How can one small binding surface satisfy acidic loops, exposed backbone groups and greasy helical side chains at once? That is the problem posed by this site on a DUF4248 domain-containing protein from Bacteroides. The binder is a nanobody, numbered sequentially along its chain, as is the target. Every structure and binding effect described here is a computed prediction, not a measurement.

Target: MENHCIEEPFVIRSYSKSELAHLYNPDMPIVPAMRKMRYWISRNPDLHKAMYQAAESPGDHRYTRRQVRLIVNTLGEP

Starting nanobody: DVQLQESGGGLVQAGGSLRLSCAASGSISSIDRIGWWRQAPGKEREFVARIKRSGSIRLADSVKGRFTISIDSAENTLALQMNRLKPEDTAVYYCFALSGGAYWGQGTQVTVSS

In silico complex, binder last:
């Protein structure tokens, strides 16, 4: 009855960087939302280091499933 | 920096209830979201629930309908009401806050006996 704020379950998978940023901050425009994601990652340097230990690149348009799991385990679910 | 202190854990029979609390202090005005994770022995840490500054709530599928998350703004405490507890809910429960950096509490043990 009082569940209007309950969100859909989050699924661990690959996301585009804009998709994941939107999920974390749906009330922001995409550019500020992506900037916020980069800020949170930068404030957690072990996360940043772990995200780029494999074949993944900072220039990629997507986060891999591995990277998404790391993000969620550090920053919490969206 | 944010400091988080959990309380309310304990031993309870299956079907019973517990209410966990997490007191937040320090630089709490910048907390973006706050919630609960749990870790059972030999398992990876598992998301339970969180609430955003906006008031938006997310619960894990395994606890929907049984657990409720809330904030007491007067006391700056986060609560997790856990009803219809099952042995599978046995874990250390950690309070978590995202405020630029990620901050974790010390954990409180919840044990559900059959």
């Amino acid at each position: 009855m009082e569940n209007h704020c309950i969100e859909e379950p989050f699924v661990i998978r690959s996301y585009s960087k804009s998709e994941l940023a939107h999920l974390y901050n749906p009330d922001m425009p995409i550019v500020p939302a992506m900037r916020k994601m980069r800020y949170w990652i930068s404030r957690n340097p072990d996360l940043h280091k772990a995200m780029y230990q494999a074949a993944e690149s900072p220039g990629d348009h997507r986060y891999t499933r591995r990277q998404v799991r790391l993000i969620v385990n550090t920053l919490g679910e969206p | 920096d944010v400091q988080l202190q959990e309380s309310g854990g304990g031993l309870v029979q299956a079907g019973g209830s517990l209410r966990l609390s997490c007191a937040a202090s320090g630089s709490i005005s910048s907390i973006d979201r706050i919630g609960w994770w749990r870790q059972a022995p030999g398992k990876e840490r598992e998301f339970v629930a969180r609430i955003k500054r906006s008031g938006s709530i997310r619960l894990a599928d395994s606890v929907k309908g049984r657990f409720t998350i809330s904030i007491d703004s007067a006391e700056n405490t986060l609560a997790l009401q856990m009803n219809r507890l099952k042995p599978e809910d046995t874990a250390v429960y950690y309070c978590f806050a995202l405020s630029g950096g990620a901050y974790w509490g010390q954990g409180t043990q919840v044990t559900v006996s059959s």

Each round makes substitutions in the parent sequence, the best design so far, and is compared with it.

## Round 1: two CDR3 glycines

What is the expected effect of G100S and G101N? Predicted binding improves greatly, and both substitutions are carried forward. Gly100 loses its backbone hydrogen bond to target Asn44, but the new Asn101 bonds to that residue and rests against target Arg43, both of which Gly101 only grazed. Ser100 makes little contact, while the backbone of binder Ser99 gains a bond to target Trp40. The loop seems better seated, though the two changes cannot be credited separately.

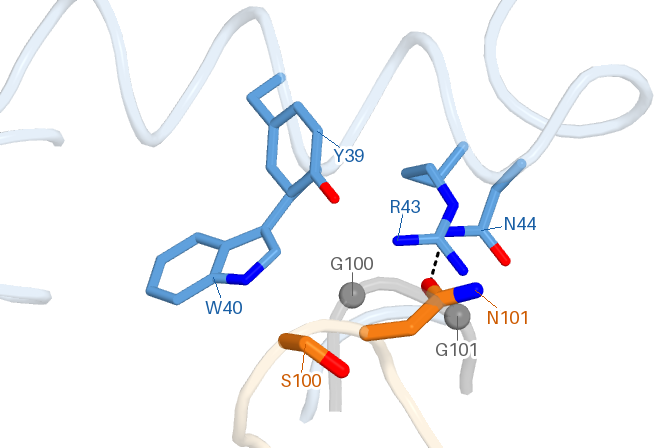
G100S and G101N near target Tyr39, Trp40, Arg43 and Asn44, with old side chains gray, new ones orange and target residues blue. Dashes in these pictures mark polar contacts in a single prediction; the text counts only contacts that most of the models share.

## Round 2: positions 31 and 101

Is the binder worse after I31L and N101G? Yes, it is predicted to bind far worse. Position 31 has no steady contact either way, whereas glycine at 101 gives up the hold on target Arg43 and Asn44, the likelier cause.

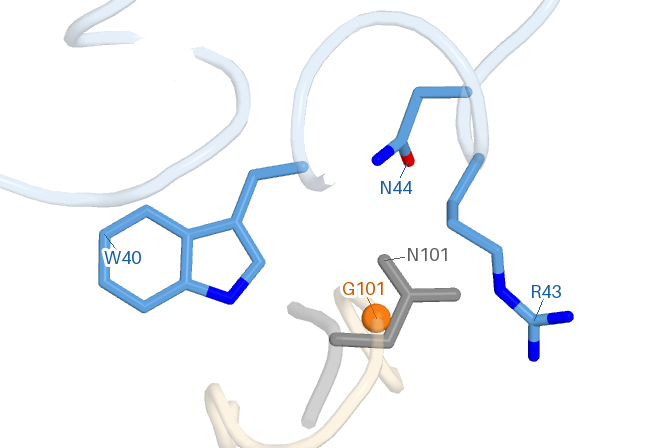
N101G beside target Trp40, Arg43 and Asn44.

## Round 3: CDR2 and position 96

Do R50Q, S56V, R58M and F96W improve the binder? It appears not: modelled binding worsens sharply. Both arginines lose their salt bridges to target Glu7, valine cannot keep Ser56's hydrogen bond to it, and the pose shifts. Trp96 adds a bond to the backbone of target Thr74, but stripping three partners from one carboxylate probably outweighs it.

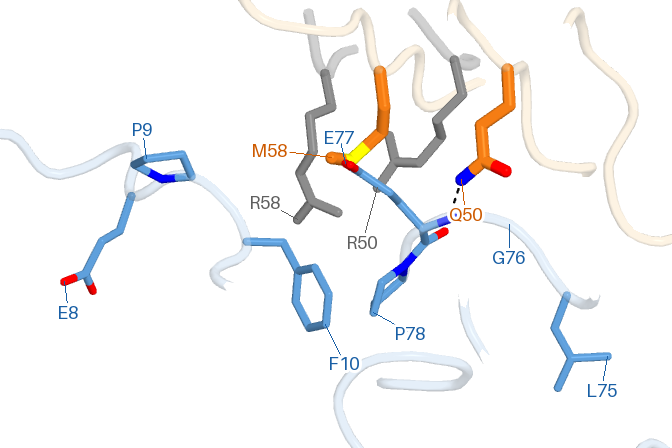
R58M and R50Q with target Glu8 to Phe10 and Leu75 to Pro78.

## Round 4: positions 33 and 55

Do R33Y and G55V give the target a stronger partner? No, a weaker one is predicted. Tyr33 trades Arg33's contacts with target Tyr24 for contacts with Glu77, and Val55 finds no steady partner. Nearby, binder Ile57 loses its packing on target Ile6 and its backbone bond to Glu7, suggesting a loosened CDR2.

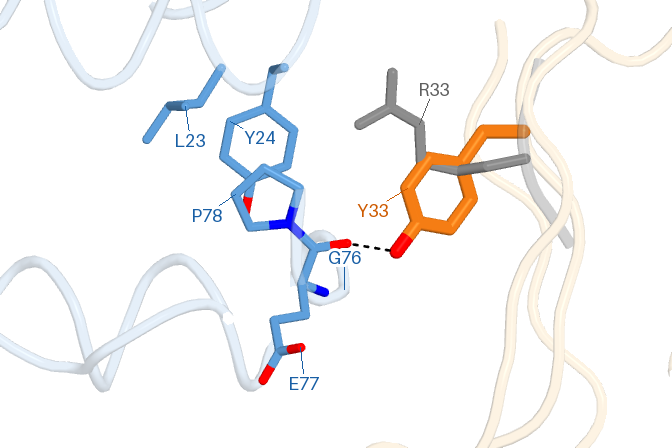
R33Y among target Leu23, Tyr24, Gly76, Glu77 and Pro78.

## Round 5: positions 101 and 102

Would you regret ordering N101D with A102Q? Probably, since computed binding falls steeply. Asp101 forms a salt bridge with target Arg43, and Gln102 takes over the bond to Asn44, but Ala102's packing on target Leu75 disappears. An attractive charge pair evidently does not guarantee a gain.

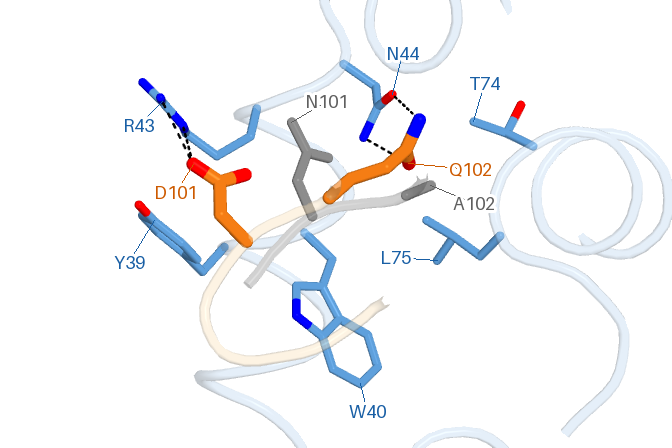
N101D and A102Q with target Tyr39, Trp40, Arg43, Asn44, Thr74 and Leu75.

## Round 6: all three loops

Do R33E, K52Y, I57N and N101Y make it bind better? No, the prediction is far worse, with no reliable placement on the target. The parent sequence uses Arg33 at target Tyr24, Ile57 at Ile6 and Asn101 at Asn44, so three contact points change together, and none can be singled out.

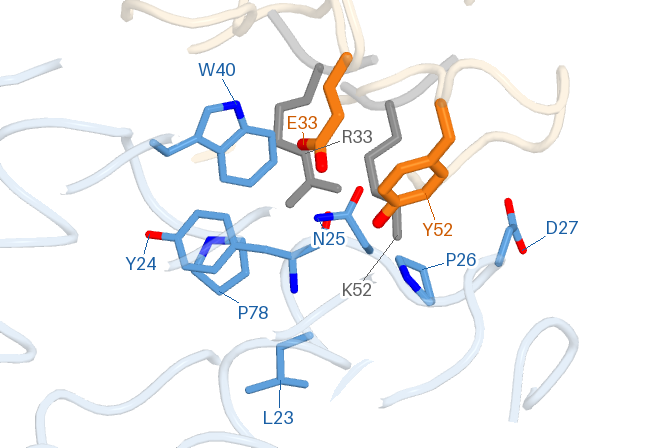
R33E and K52Y near target Leu23 to Asp27, Trp40 and Pro78.

## Round 7: CDR2 and CDR3

What should we expect from G55A, R58I, L98M and S100A? Much weaker predicted binding, and a complex too uncertain to interpret. Isoleucine cannot reproduce Arg58's salt bridges to target Glu7 and Glu77, and Leu98's fit against target Tyr24, Trp40 and Leu75 is altered too. Either could matter.

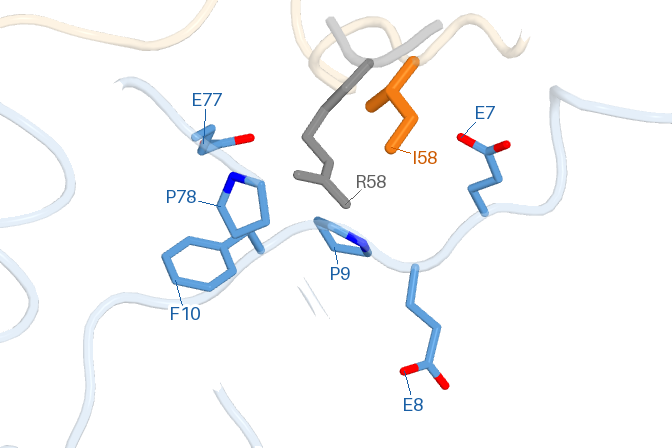
R58I with target Glu7 to Phe10, Glu77 and Pro78.

## Round 8: position 99

Does S99E leave a worse binder? Yes, far worse in the model. The backbone bond to target Trp40 survives, but binder Leu98 loses target Tyr24 and Asn101 loses its bond to Asn44. The larger, charged side chain may disturb the loop indirectly.

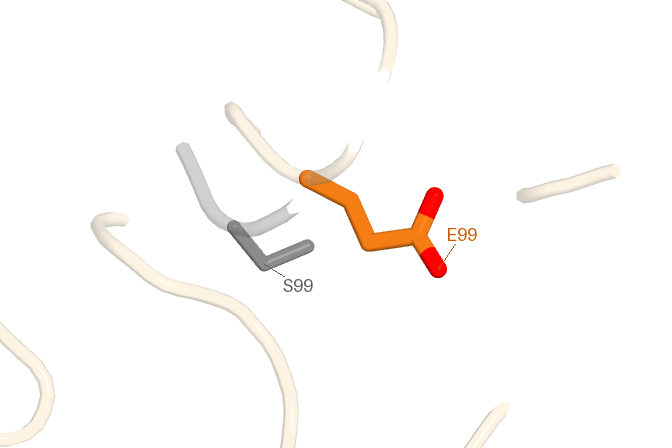
S99E, with no target residue close enough to be drawn.

## Round 9: positions 57 and 100 to 102

Is the binder improved by I57R, S100Q, N101I and A102W? Apparently not: predicted binding drops heavily, and no trustworthy pose emerges. Isoleucine lacks the amide with which Asn101 bonds to target Asn44, and tryptophan may crowd the spot where Ala102 meets target Leu75. Both explanations remain guesses.

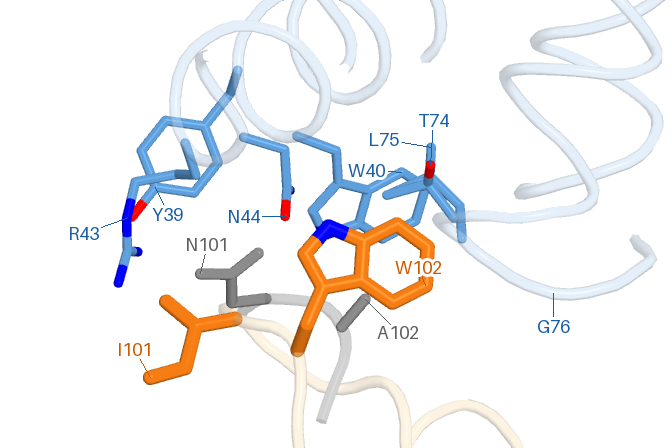
A102W and N101I, laid onto the earlier design's pose, with target Tyr39, Trp40, Arg43, Asn44 and Thr74 to Gly76.

## Round 10: position 33

Does R33Q make a stronger partner? No, an about equivalent one is predicted, so the parent sequence stays. Gln33 leaves target Tyr24 and Pro78 and bonds to the backbone of Glu77. Binder Lys52 picks up backbone bonds to target Leu23 and Tyr24, perhaps compensating.

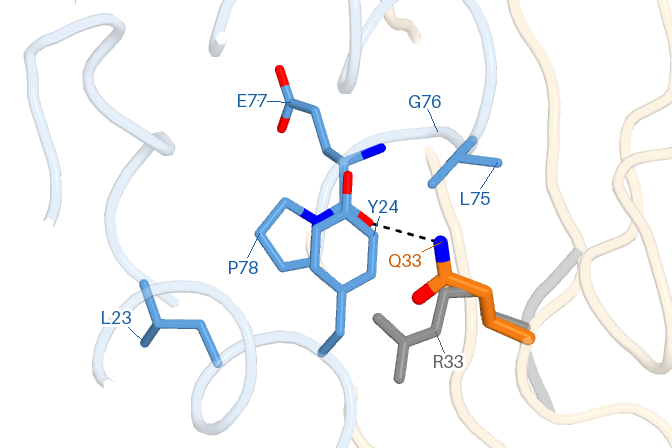
R33Q with target Leu23, Tyr24 and Leu75 to Pro78.

## Round 11: position 101

Is N101T an order you would regret? Probably, as expected binding is far worse. Threonine only brushes target Arg43 and Asn44, where asparagine packed and hydrogen-bonded. This lone substitution suggests that polarity is not enough, and that the amide's reach and shape matter.

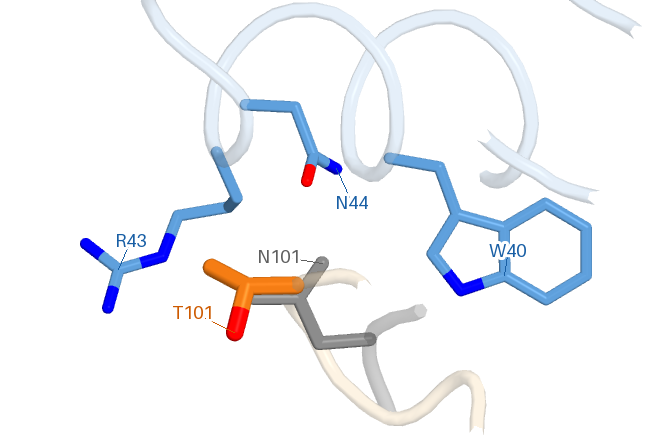
N101T beside target Trp40, Arg43 and Asn44.

## Round 12: positions 32 and 58

Does binding go up with D32L and R58N? No, it is predicted to fall. Leu32 gains packing on target Trp40, where Asp32 had no steady contact. Asn58, however, offers just a hydrogen bond to target Glu77 in place of arginine's network with Glu7, Glu8, Phe10, Glu77 and Pro78, probably the greater loss.

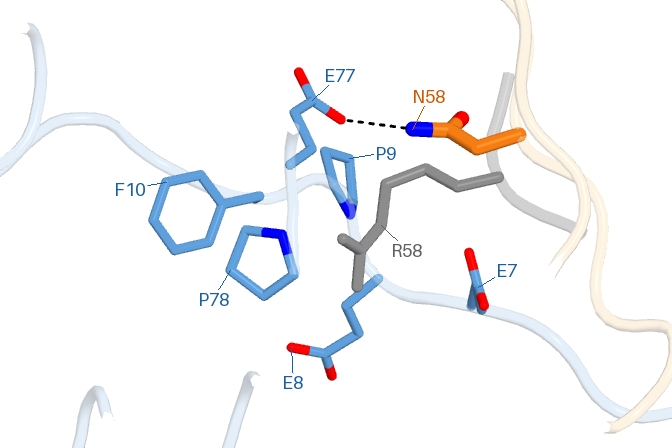
R58N with target Glu7 to Phe10, Glu77 and Pro78.

## Round 13: CDR1 and position 52

What is the expected effect of I31L, D32K, R33Q and K52R? Predicted binding improves, and all four enter the parent sequence. Lys32 bonds to target Asn25 and lies against Trp40. Arg52, where lysine hardly made contact, reaches target Glu7, Pro26 and the Leu23 backbone. Gln33 again bonds to the Glu77 backbone, and Leu31 stays out of contact. Since R33Q alone was neutral, positions 32 and 52 are plausible contributors.

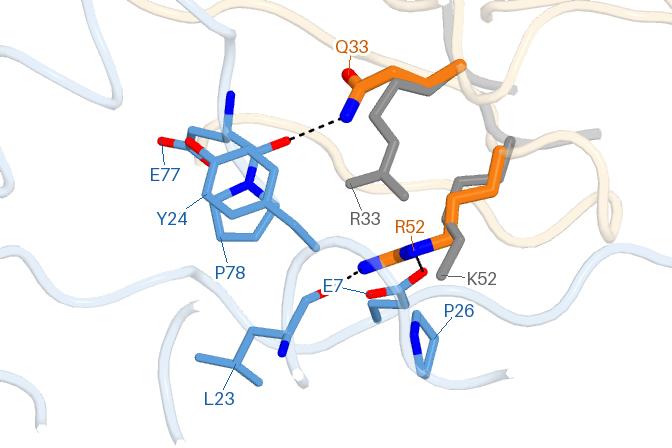
R33Q and K52R with target Glu7, Leu23, Tyr24, Pro26, Glu77 and Pro78.

## Round 14: position 96

Is the binder worse after F96T? No, it is modelled to bind better, and Thr96 is kept. Phenylalanine's packing on target Leu75 and Gly76 vanishes, as do the salt bridges from binder Arg52 to target Glu7 and from Arg58 to Glu77. Binder Leu98 regains target Leu75, perhaps given more room, but the contacts do not fully explain the gain.

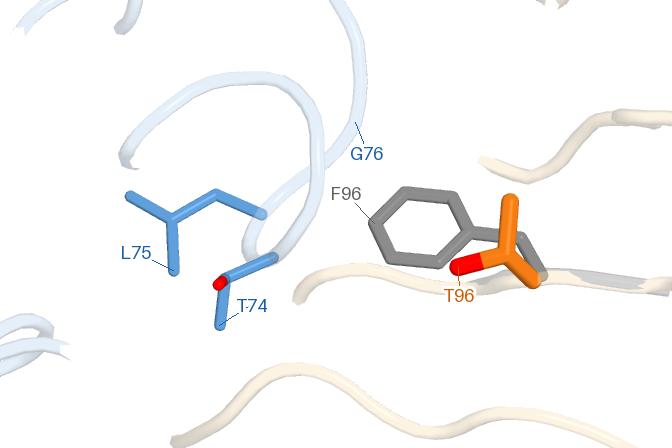
F96T beside target Thr74, Leu75 and Gly76.

## Round 15: position 98

Does L98F improve the binder? It appears not: predicted binding is far worse, with no dependable pose. Leucine nestles among target Tyr24, Trp40 and Leu75. A larger, rigid ring may not fit there, despite being hydrophobic.

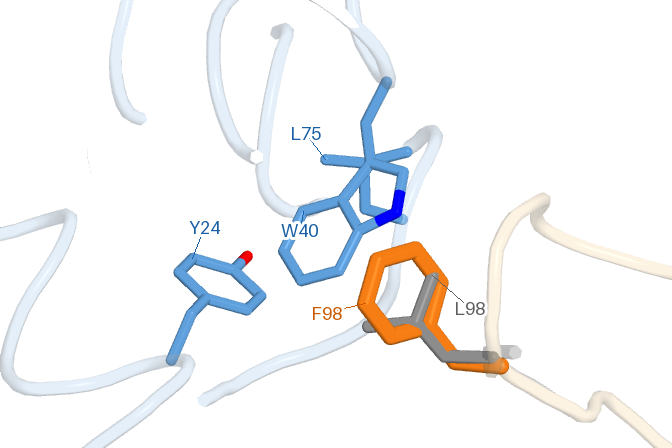
L98F with target Tyr24, Trp40 and Leu75.

## Round 16: position 55

Does G55L give the target a stronger partner? No, the two are predicted to be about equal, and glycine stays. A backbone hydrogen bond to target His4 gives way to leucine packing on the same residue, apparently an even trade.

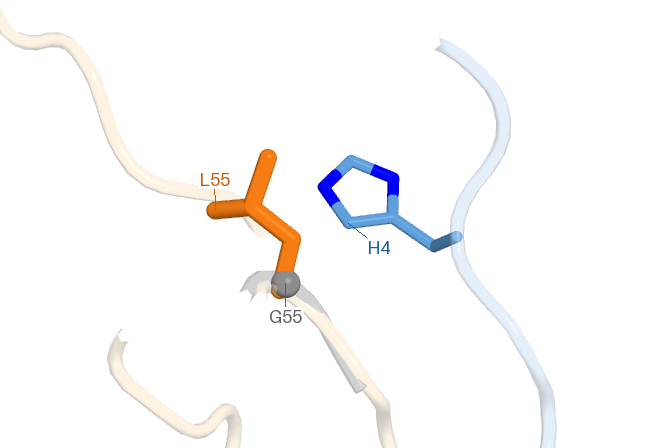
G55L beside target His4.

## What the target wants

The best design comes from round 14 and carries I31L, D32K, R33Q, K52R, F96T, G100S and G101N. Its interface is confidently modelled, and its predicted binding is far better than that of the starting nanobody.

Final nanobody: DVQLQESGGGLVQAGGSLRLSCAASGSISSLKQIGWWRQAPGKEREFVARIRRSGSIRLADSVKGRFTISIDSAENTLALQMNRLKPEDTAVYYCTALSSNAYWGQGTQVTVSS

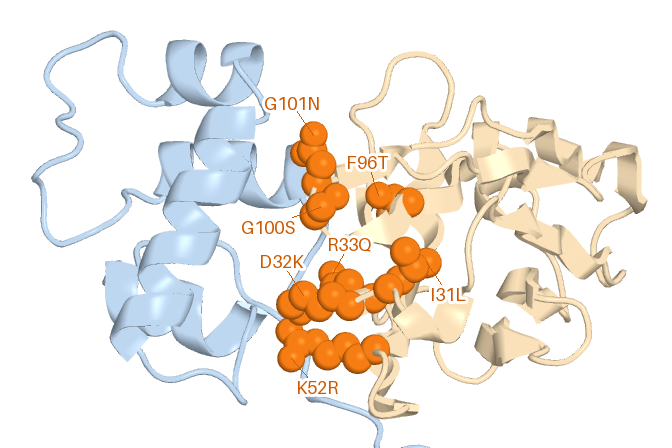
The final complex, with the target pale blue, the binder pale orange and side chains that differ from the start as orange spheres.

At the target's acidic loop, the predictions favor binder Arg50, Ser56 and Arg58 gathered around Glu7, with Ile57 pairing its backbone with target Cys5 and Glu7. At the helices, they favor Leu98 against target Tyr24, Trp40 and Leu75, small residues at 99 and 102, and asparagine at 101 for target Asn44. Threonine is preferred to phenylalanine at 96.

Binder Lys32, Gln33 and Arg52, favored as a group, supply hydrogen bonds to the target backbone at Tyr24, Glu77 and Leu23, respectively. Framework Trp37, Phe47 and Trp104, never varied, meet the target's C-terminal stretch.

The clearest things to avoid, each tested alone, are phenylalanine at 98, glutamate at 99 and threonine at 101. Every variant that replaces Arg58 or Asn101 is also predicted to bind worse, although nearly all carry other substitutions as well.